# Reshaping a minibinder, swap by swap

The target is a NusB/RsmB/TIM44 domain-containing protein from Alphaproteobacteria.

Target sequence: MKKNFDKTLSRLAAIQSCFQSFFDQQSLKNLEIEFNTHRFNKILDQNKFKMKYDKALYKDLISYIENFKSNFDINEYFEKYIKLKRPFKRLDIITKVILIVGTSEILSNQKINKKIIINEYINISKSFLDKPEVSMINAILDKIYDNRSEKKIN

Starting binder sequence: MFDLEKATPEERERYFEVMALADELREVLREGRRDEETDKEIRRLMRELLEKAGTNPEFGELMGELFTEAGLFRLEAVERN

Backbone model:
Amino acid sequence: MKKNFDKTLSRLAAIQSCFQSFFDQQSLKNLEIEFNTHRFNKILDQNKFKMKYDKALYKDLISYIENFKSNFDINEYFEKYIKLKRPFKRLDIITKVILIVGTSEILSNQKINKKIIINEYINISKSFLDKPEVSMINAILDKIYDNRSEKKIN
Amino acid sequence: MFDLEKATPEERERYFEVMALADELREVLREGRRDEETDKEIRRLMRELLEKAGTNPEFGELMGELFTEAGLFRLEAVERN
Repeated sequence: MKKNFDKTLSRLAAIQSCFQSFFDQQSLKNLEIEFNTHRFNKILDQNKFKMKYDKALYKDLISYIENFKSNFDINEYFEKYIKLKRPFKRLDIITKVILIVGTSEILSNQKINKKIIINEYINISKSFLDKPEVSMINAILDKIYDNRSEKKIN
Repeated sequence: MFDLEKATPEERERYFEVMALADELREVLREGRRDEETDKEIRRLMRELLEKAGTNPEFGELMGELFTEAGLFRLEAVERN
């Protein structure tokens, strides 16, 4: 049995919430968090998925995303600090969301092991993205992890 | 939420294209085959859905549901191995 499956589900839930916010222009605030968790649980129940997600981690991830957005302009962060070759806004939505959530967790959780966190987001990205995009996400998150001590998040 | 009666011909065509792609993706997920060809098909369908739906709010709930369904399918495959 995979040890951290409940945490993987929480990361998927956070990515889904962030993904949907691009369509509905909704905030990730507390009320919307409860709405999005209800929606995620409904899909789990409808598919008779027996494992549960880690609700505490999900709420932490949403807070990490809000902290990232409050400390940085997202486009500026990726273009100026990470030196992404093309504008962040021109990336597809799935790539954007995985980068936002992955970066937010890396910057906010200084104790998590590099291999564990990057593999989590890479495995999720493989469900949706082709090899070039997955490789790009891997390189970007790797760079962010290695540089995280140089940029403090409040 | 989407009002077909007030939609332009282009909006109506997009709606039906998105719904047809959504149905196709759900059928692939329902069949449940765990092979590379199925993984490629899911990725293709998700890409086409994103291209057709864009960020139009009328598709937000549908796209969020499809994203979670596809993600759960992949995670279930890893769980079984």

Every structure and binding outcome here is computed rather than measured.

## 1. R74→Y

The binder's R74, in its third helix, rests against the target's S127. What is the predicted effect of R74→Y on binding?

Positive. Tyrosine keeps S127 and reaches the target's K126, while the binder's L75 picks up target residues N123 and I124. A flat ring may settle against this helix better than a flexible, charged chain. This candidate becomes the parent sequence.

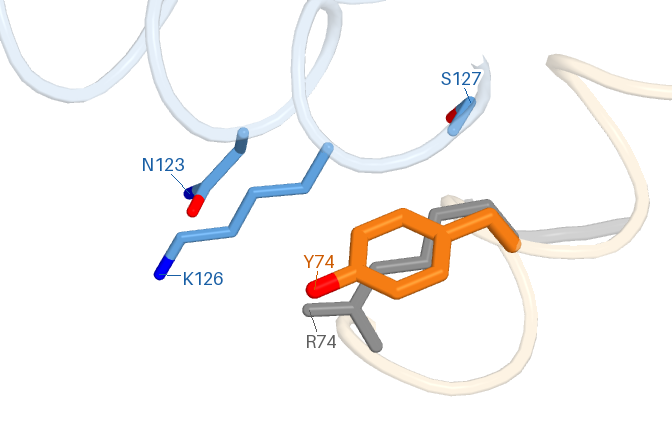
R74→Y near target residues N123, K126 and S127, with the old side chain in gray, the new one in orange and the target's residues in blue. In every panel, a dashed line is a polar contact in that particular model; the discussion ignores those that don't recur across predictions.

## 2. I42→A + P57→D

The binder's I42, in helix two, only grazes the target's S127, and its P57, in helix three, grazes the target's F23. How would I42→A + P57→D change the modelled interaction?

It would weaken it. Alanine makes no lasting contact, and aspartate lands near the target's D24. Repulsion between the acids is a plausible cause, though losing isoleucine's bulk could also matter.

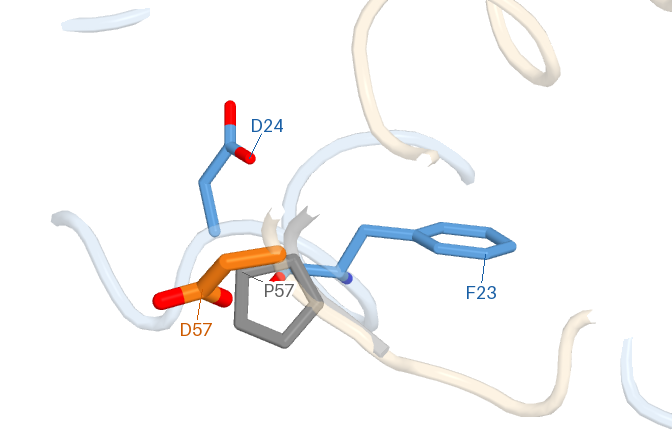
P57→D beside target residues F23 and D24.

## 3. T55→S + A70→T

The binder's loop residue T55 leans on the target's F22, and its A70, in helix three, brushes the target's S127 and F128. Is T55→S + A70→T expected to let the binder engage more strongly?

No, less strongly. Threonine 70 meets F128 more fully, but serine 55 leaves F22 and only skims the target's F23. The cost may come from the lost methyl group in the loop, or from a hydroxyl beside the oily F128.

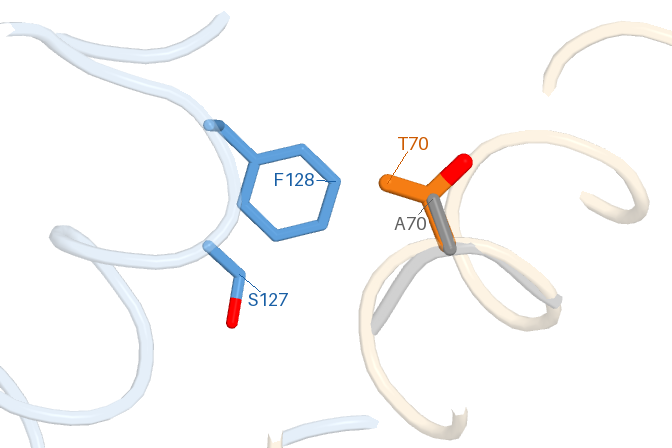
A70→T beside target residues S127 and F128.

## 4. L50→E + T55→E + E61→P

The binder's L50, in helix two, lies against the target's F19 and I94. Its T55 meets the target's F22, and its E61, in helix three, the target's F35 and R39. Up, down, or flat: predicted binding after L50→E + T55→E + E61→P?

Down, sharply. Glutamate 50 hydrogen-bonds to the backbone of the target's I93, but gives up leucine's partners and approaches the target's acidic D92. Glutamate 55 loses steady contact, and proline, which can strain a helix, keeps only R39. Each swap gives up an aromatic partner, so any could contribute.

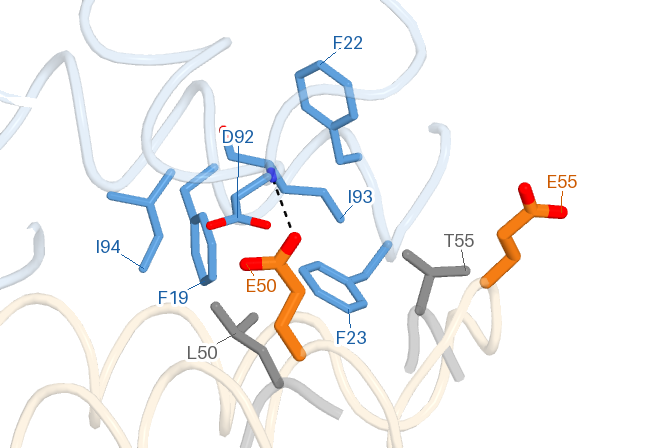
L50→E + T55→E among target residues F19, F22, F23, D92, I93 and I94.

## 5. E79→D

Near the end of helix three, the binder's E79 touches the target's K2 and F5. Any predicted binding penalty from E79→D?

Yes, a penalty. Aspartate keeps F5 but no longer reaches K2. The shorter side chain may hold its charge less comfortably here, and aspartate generally suits helices less well than glutamate. The contacts alone do not settle the cause.

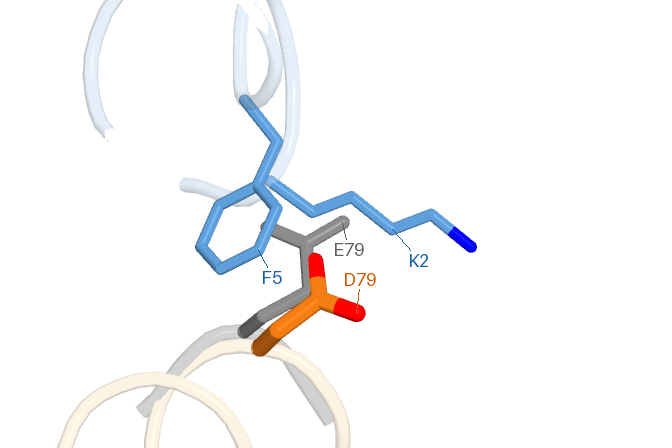
E79→D beside target residues K2 and F5.

## 6. R43→Q + P57→W + A70→M

From helix two, the binder's R43 forms a salt bridge with the target's D130, hydrogen-bonds to the backbone of its K126, and lies along its F128 and L129. The binder's P57 and A70 make only glancing contacts. What does R43→Q + P57→W + A70→M do to computed binding?

The effect is strongly negative. The candidate has no reliable bound arrangement, so there are no new contacts to read. Glutamine cannot form arginine's salt bridge, which is a likely loss, but the two bulkier residues might also crowd the interface.

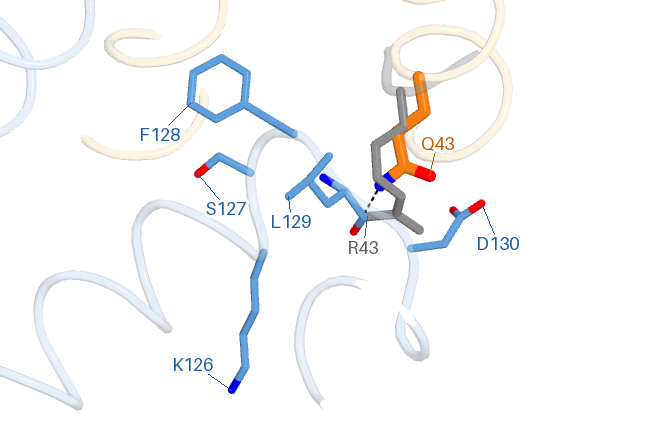
R43→Q with target residues K126, S127, F128, L129 and D130.

## 7. T68→A

Midway along helix three, the binder's T68 sits against the target's F40 and I43. How would T68→A change the predicted interaction?

It likely wouldn't change it. Alanine keeps both partners and adds the target's Q16, which also hydrogen-bonds to the backbone of the binder's G64. A methyl group seems sufficient here. With no clear gain, the parent sequence retains threonine.

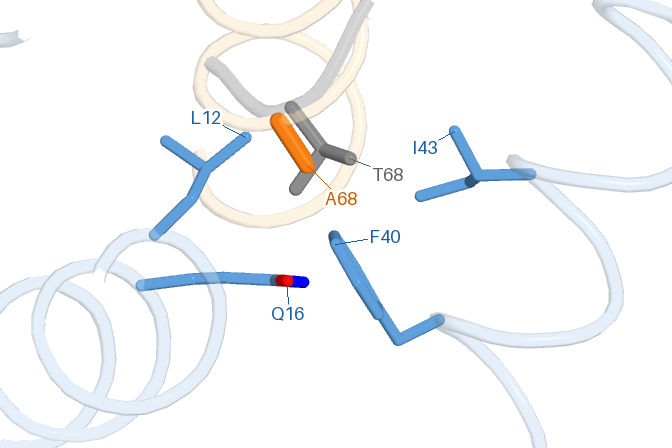
T68→A among target residues L12, Q16, F40 and I43.

## 8. M63→A

The binder's M63, also in helix three, nestles against the target's F19 and F23. Will M63→A let the modelled binder hold on more strongly?

No, far less strongly. Alanine still touches both rings, although the binder's R43 loses its hydrogen bond to the target's K126 backbone. With these neighbours, the smaller side chain may leave space unfilled, but the contacts hardly explain so large a drop.

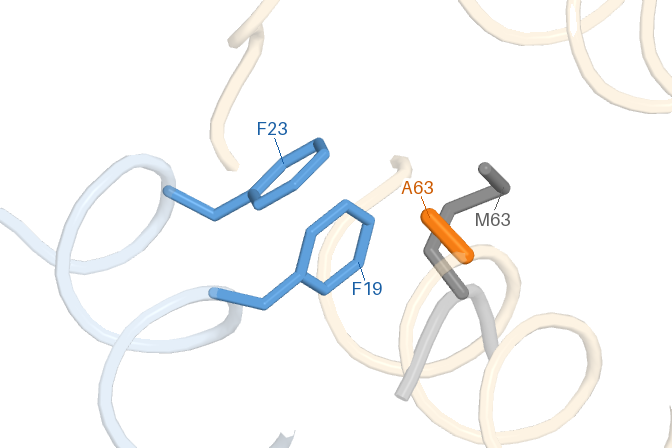
M63→A beside target residues F19 and F23.

## 9. A70→V + E79→R

The binder's A70 skims the target's S127 and F128, while its E79 meets the target's K2 and F5. Does predicted binding go up, go down or stay flat after A70→V + E79→R?

Up. Valine settles against F128, and arginine exchanges K2 for the target's F49 while keeping F5. The binder's R43 also gains a hydrogen bond to the F128 backbone. Valine has threonine's shape without the hydroxyl, which may suit the aromatic ring, though neither swap can be credited alone. Both enter the parent sequence.

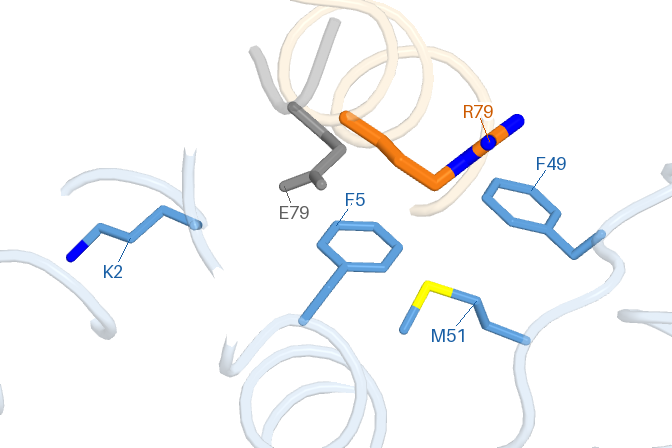
E79→R among target residues K2, F5, F49 and M51.

## 10. M63→A + E65→D + F67→L

In helix three, the binder's M63 touches the target's F19 and F23, and its E65 touches the target's I43. Its F67 sits among target residues I15, Q16, F19, I94 and F128. Any computed penalty from M63→A + E65→D + F67→L?

None; it's a bonus. Alanine keeps both rings, and leucine keeps all of phenylalanine's hydrophobic partners while releasing Q16. Aspartate adds a salt bridge to the target's R39 and a hydrogen bond to Q16, which now also bonds to the binder's T68 and G64 backbone.

M63→A was costly alone, so its effect evidently depends on its surroundings. Perhaps trimming these side chains together lets the helix sit closer around Q16. All three swaps join the parent sequence.

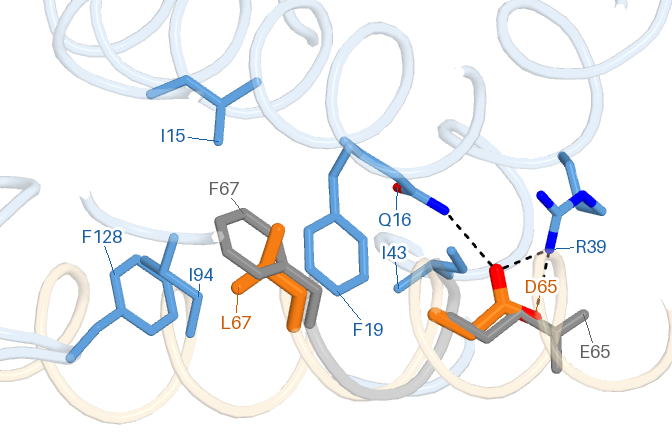
F67→L + E65→D among target residues I15, Q16, F19, R39, I43, I94 and F128.

## 11. P57→G + L67→D

The binder's P57 lightly contacts the target's F23, and its L67 occupies the pocket lined by the target's I15, F19, I94 and F128. What is the expected effect of P57→G + L67→D on binding?

Negative, by a wide margin. No trustworthy bound structure emerges. Burying a charge among oily side chains is costly, making aspartate the likelier cause, though glycine may also loosen the helix.

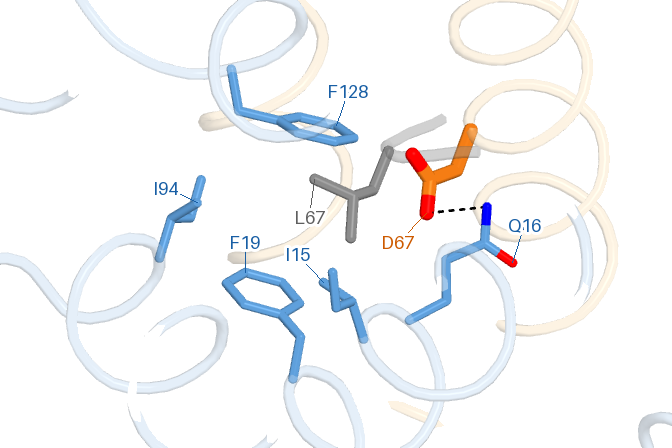
L67→D with target residues I15, Q16, F19, I94 and F128.

## 12. L50→E + D65→W + L75→S

The binder's L50 covers the target's F19 and I94, its D65 bonds to the target's Q16 and R39, and its L75, late in helix three, meets the target's F5, T8 and I124. How would L50→E + D65→W + L75→S alter the modelled interaction?

It would weaken it greatly. Glutamate again sits near the target's D92. Tryptophan lies against the target's R39 and K42 without aspartate's polar bonds, and serine retains only F5. The damage may be shared, although both candidates carrying L50→E fall steeply.

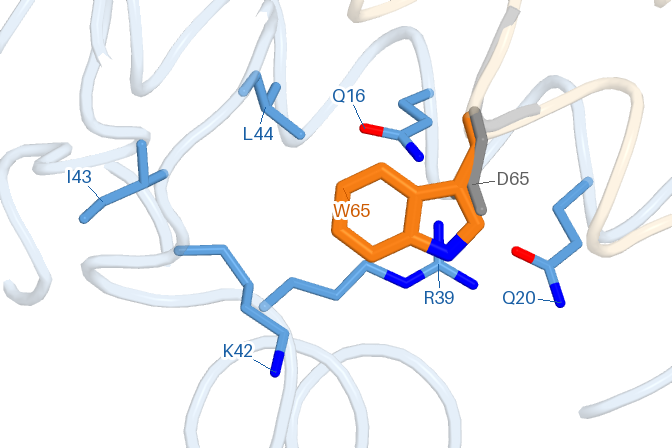
D65→W among target residues Q16, Q20, R39, K42, I43 and L44.

## 13. F59→V + Y74→N

Early in helix three, the binder's F59 just reaches the target's F23, while its Y74 rests on the target's S127. Is F59→V + Y74→N predicted to tighten the binder's grip?

No, it loosens it considerably. Valine has no stable target contact. Asparagine hydrogen-bonds to S127, but the binder's R43 loses its bonds to the target backbone at K126, S127 and F128. Removing either ring may disturb how the helices sit, and a new hydrogen bond does not guarantee a gain.

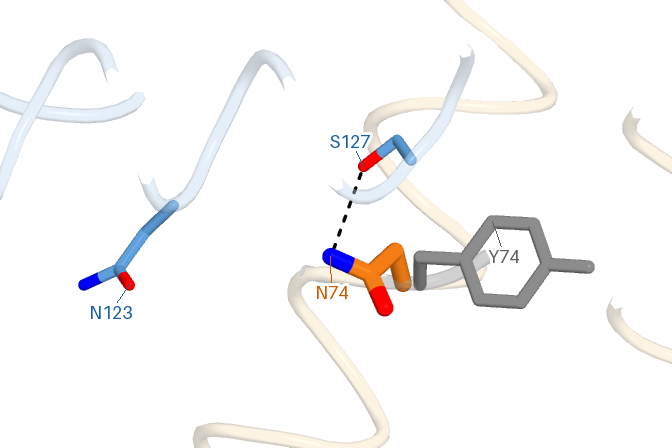
Y74→N beside target residues N123 and S127.

## 14. R79→Q

In the current parent sequence, R79 leans on the target's F5. Up, down, or flat: computed binding after R79→Q?

Flat. Glutamine keeps F5 and also touches the target's K2. Apparently the positive charge is dispensable here, and reaching K2 adds little. Arginine stays.

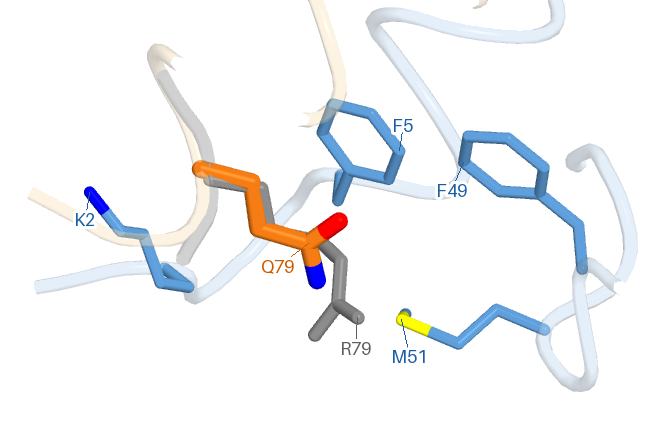
R79→Q among target residues K2, F5, F49 and M51.

## 15. P57→N + G60→N + L72→F

In helix three, the binder's P57 grazes the target's F23, and its G60 grazes the target's Q20 and F23. Its L72 sits among target residues L12, L44, N47 and F49. Any expected binding penalty from P57→N + G60→N + L72→F?

Yes, there is one. Asparagine 57 makes only faint contacts, while asparagine 60 presses against the target's F19 and F23. Phenylalanine trades N47 and F49 for the target's L9, F40 and I43. Elsewhere, the binder lets go of the target's F22 and F35, suggesting that the added bulk shifts it.

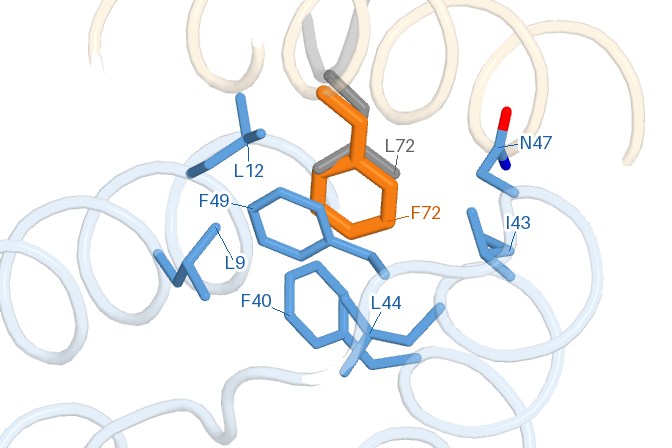
L72→F among target residues L9, L12, F40, I43, L44, N47 and F49.

## 16. L67→M

The binder's L67 is cradled by the target's I15, F19, I94 and F128. What is the predicted effect of L67→M on binding?

Negative. Methionine loses I94 and touches the target's polar Q16 instead. It is still hydrophobic, so shape is the likely issue: the flexible, unbranched chain seems to fill this pocket less well than leucine.

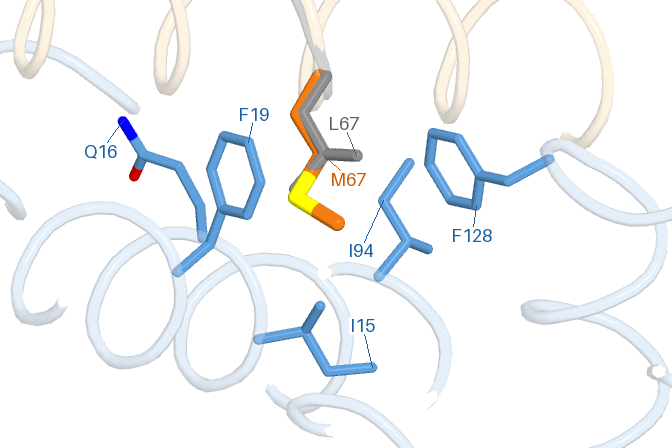
L67→M among target residues I15, Q16, F19, I94 and F128.

## 17. R79→N

The binder's R79 has the target's F5 as its partner. How would R79→N change the computed interaction?

It would probably leave it as it is. Asparagine also touches F5, and the parent sequence stands. Since this short side chain does without K2, neither length nor the loss of K2 is likely to explain the earlier aspartate result by itself.

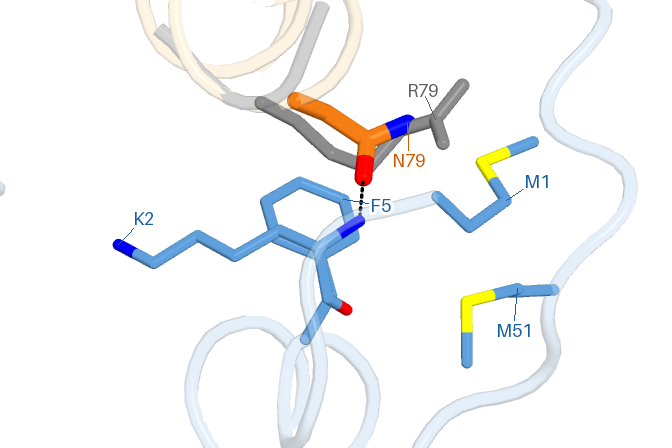
R79→N among target residues M1, K2, F5 and M51.

## 18. L75→M

The binder's L75 contacts the target's F5, T8 and I124. Will L75→M let the binder engage more strongly in the prediction?

No, about as strongly. Methionine keeps F5 and T8 and exchanges I124 for the target's L9 and F49. Unlike the pocket around position 67, this patch seems to offer a flexible chain equally good alternatives. Leucine is retained.

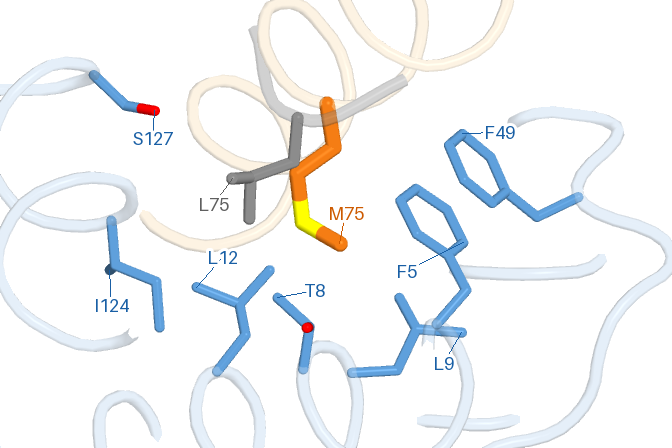
L75→M among target residues F5, T8, L9, L12, F49, I124 and S127.

## What the target wants

The best design is candidate 10, which carries M63→A + E65→D + F67→L + A70→V + R74→Y + E79→R. It has a confidently modelled interface and is predicted to bind far better than the starting binder.

Final binder sequence: MFDLEKATPEERERYFEVMALADELREVLREGRRDEETDKEIRRLMRELLEKAGTNPEFGELAGDLLTEVGLFYLEAVRRN

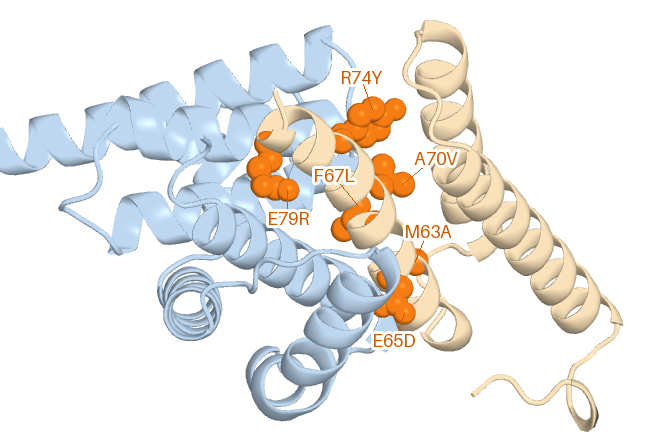
The whole final complex, with the target in pale blue, the binder in pale orange and side chains that differ from the start as orange spheres.

The predictions favor a well-fitted hydrophobic face on the binder's third helix. At binder position 67, leucine suits the pocket formed by the target's I15, F19, I94 and F128 better than methionine does. The binder's V70 meets that same F128, its L72 covers the target's L12, L44 and F49, and its Y74 rests on the target's S127. From helix two and the loop, L50 and T55 extend this face to the target's I94, F22 and F23.

The favored design also has well-placed polar partners. The binder's R43 pairs with the target's D130 and the backbone just before it, and its D65 pairs with the target's R39 and Q16. Alanine at binder position 63 is favored only in the company of the other swaps that came with it. There is more freedom at binder positions 68 (threonine or alanine), 75 (leucine or methionine) and 79 (arginine, glutamine or asparagine).

The predictions disfavor aspartate at binder position 79. With less certainty, because these swaps came in groups, they also argue against a charge at binder position 67, acids near the target's D24 or D92, added bulk at binder positions 60 and 72, and giving up the binder's R43 or its rings at 59 and 74.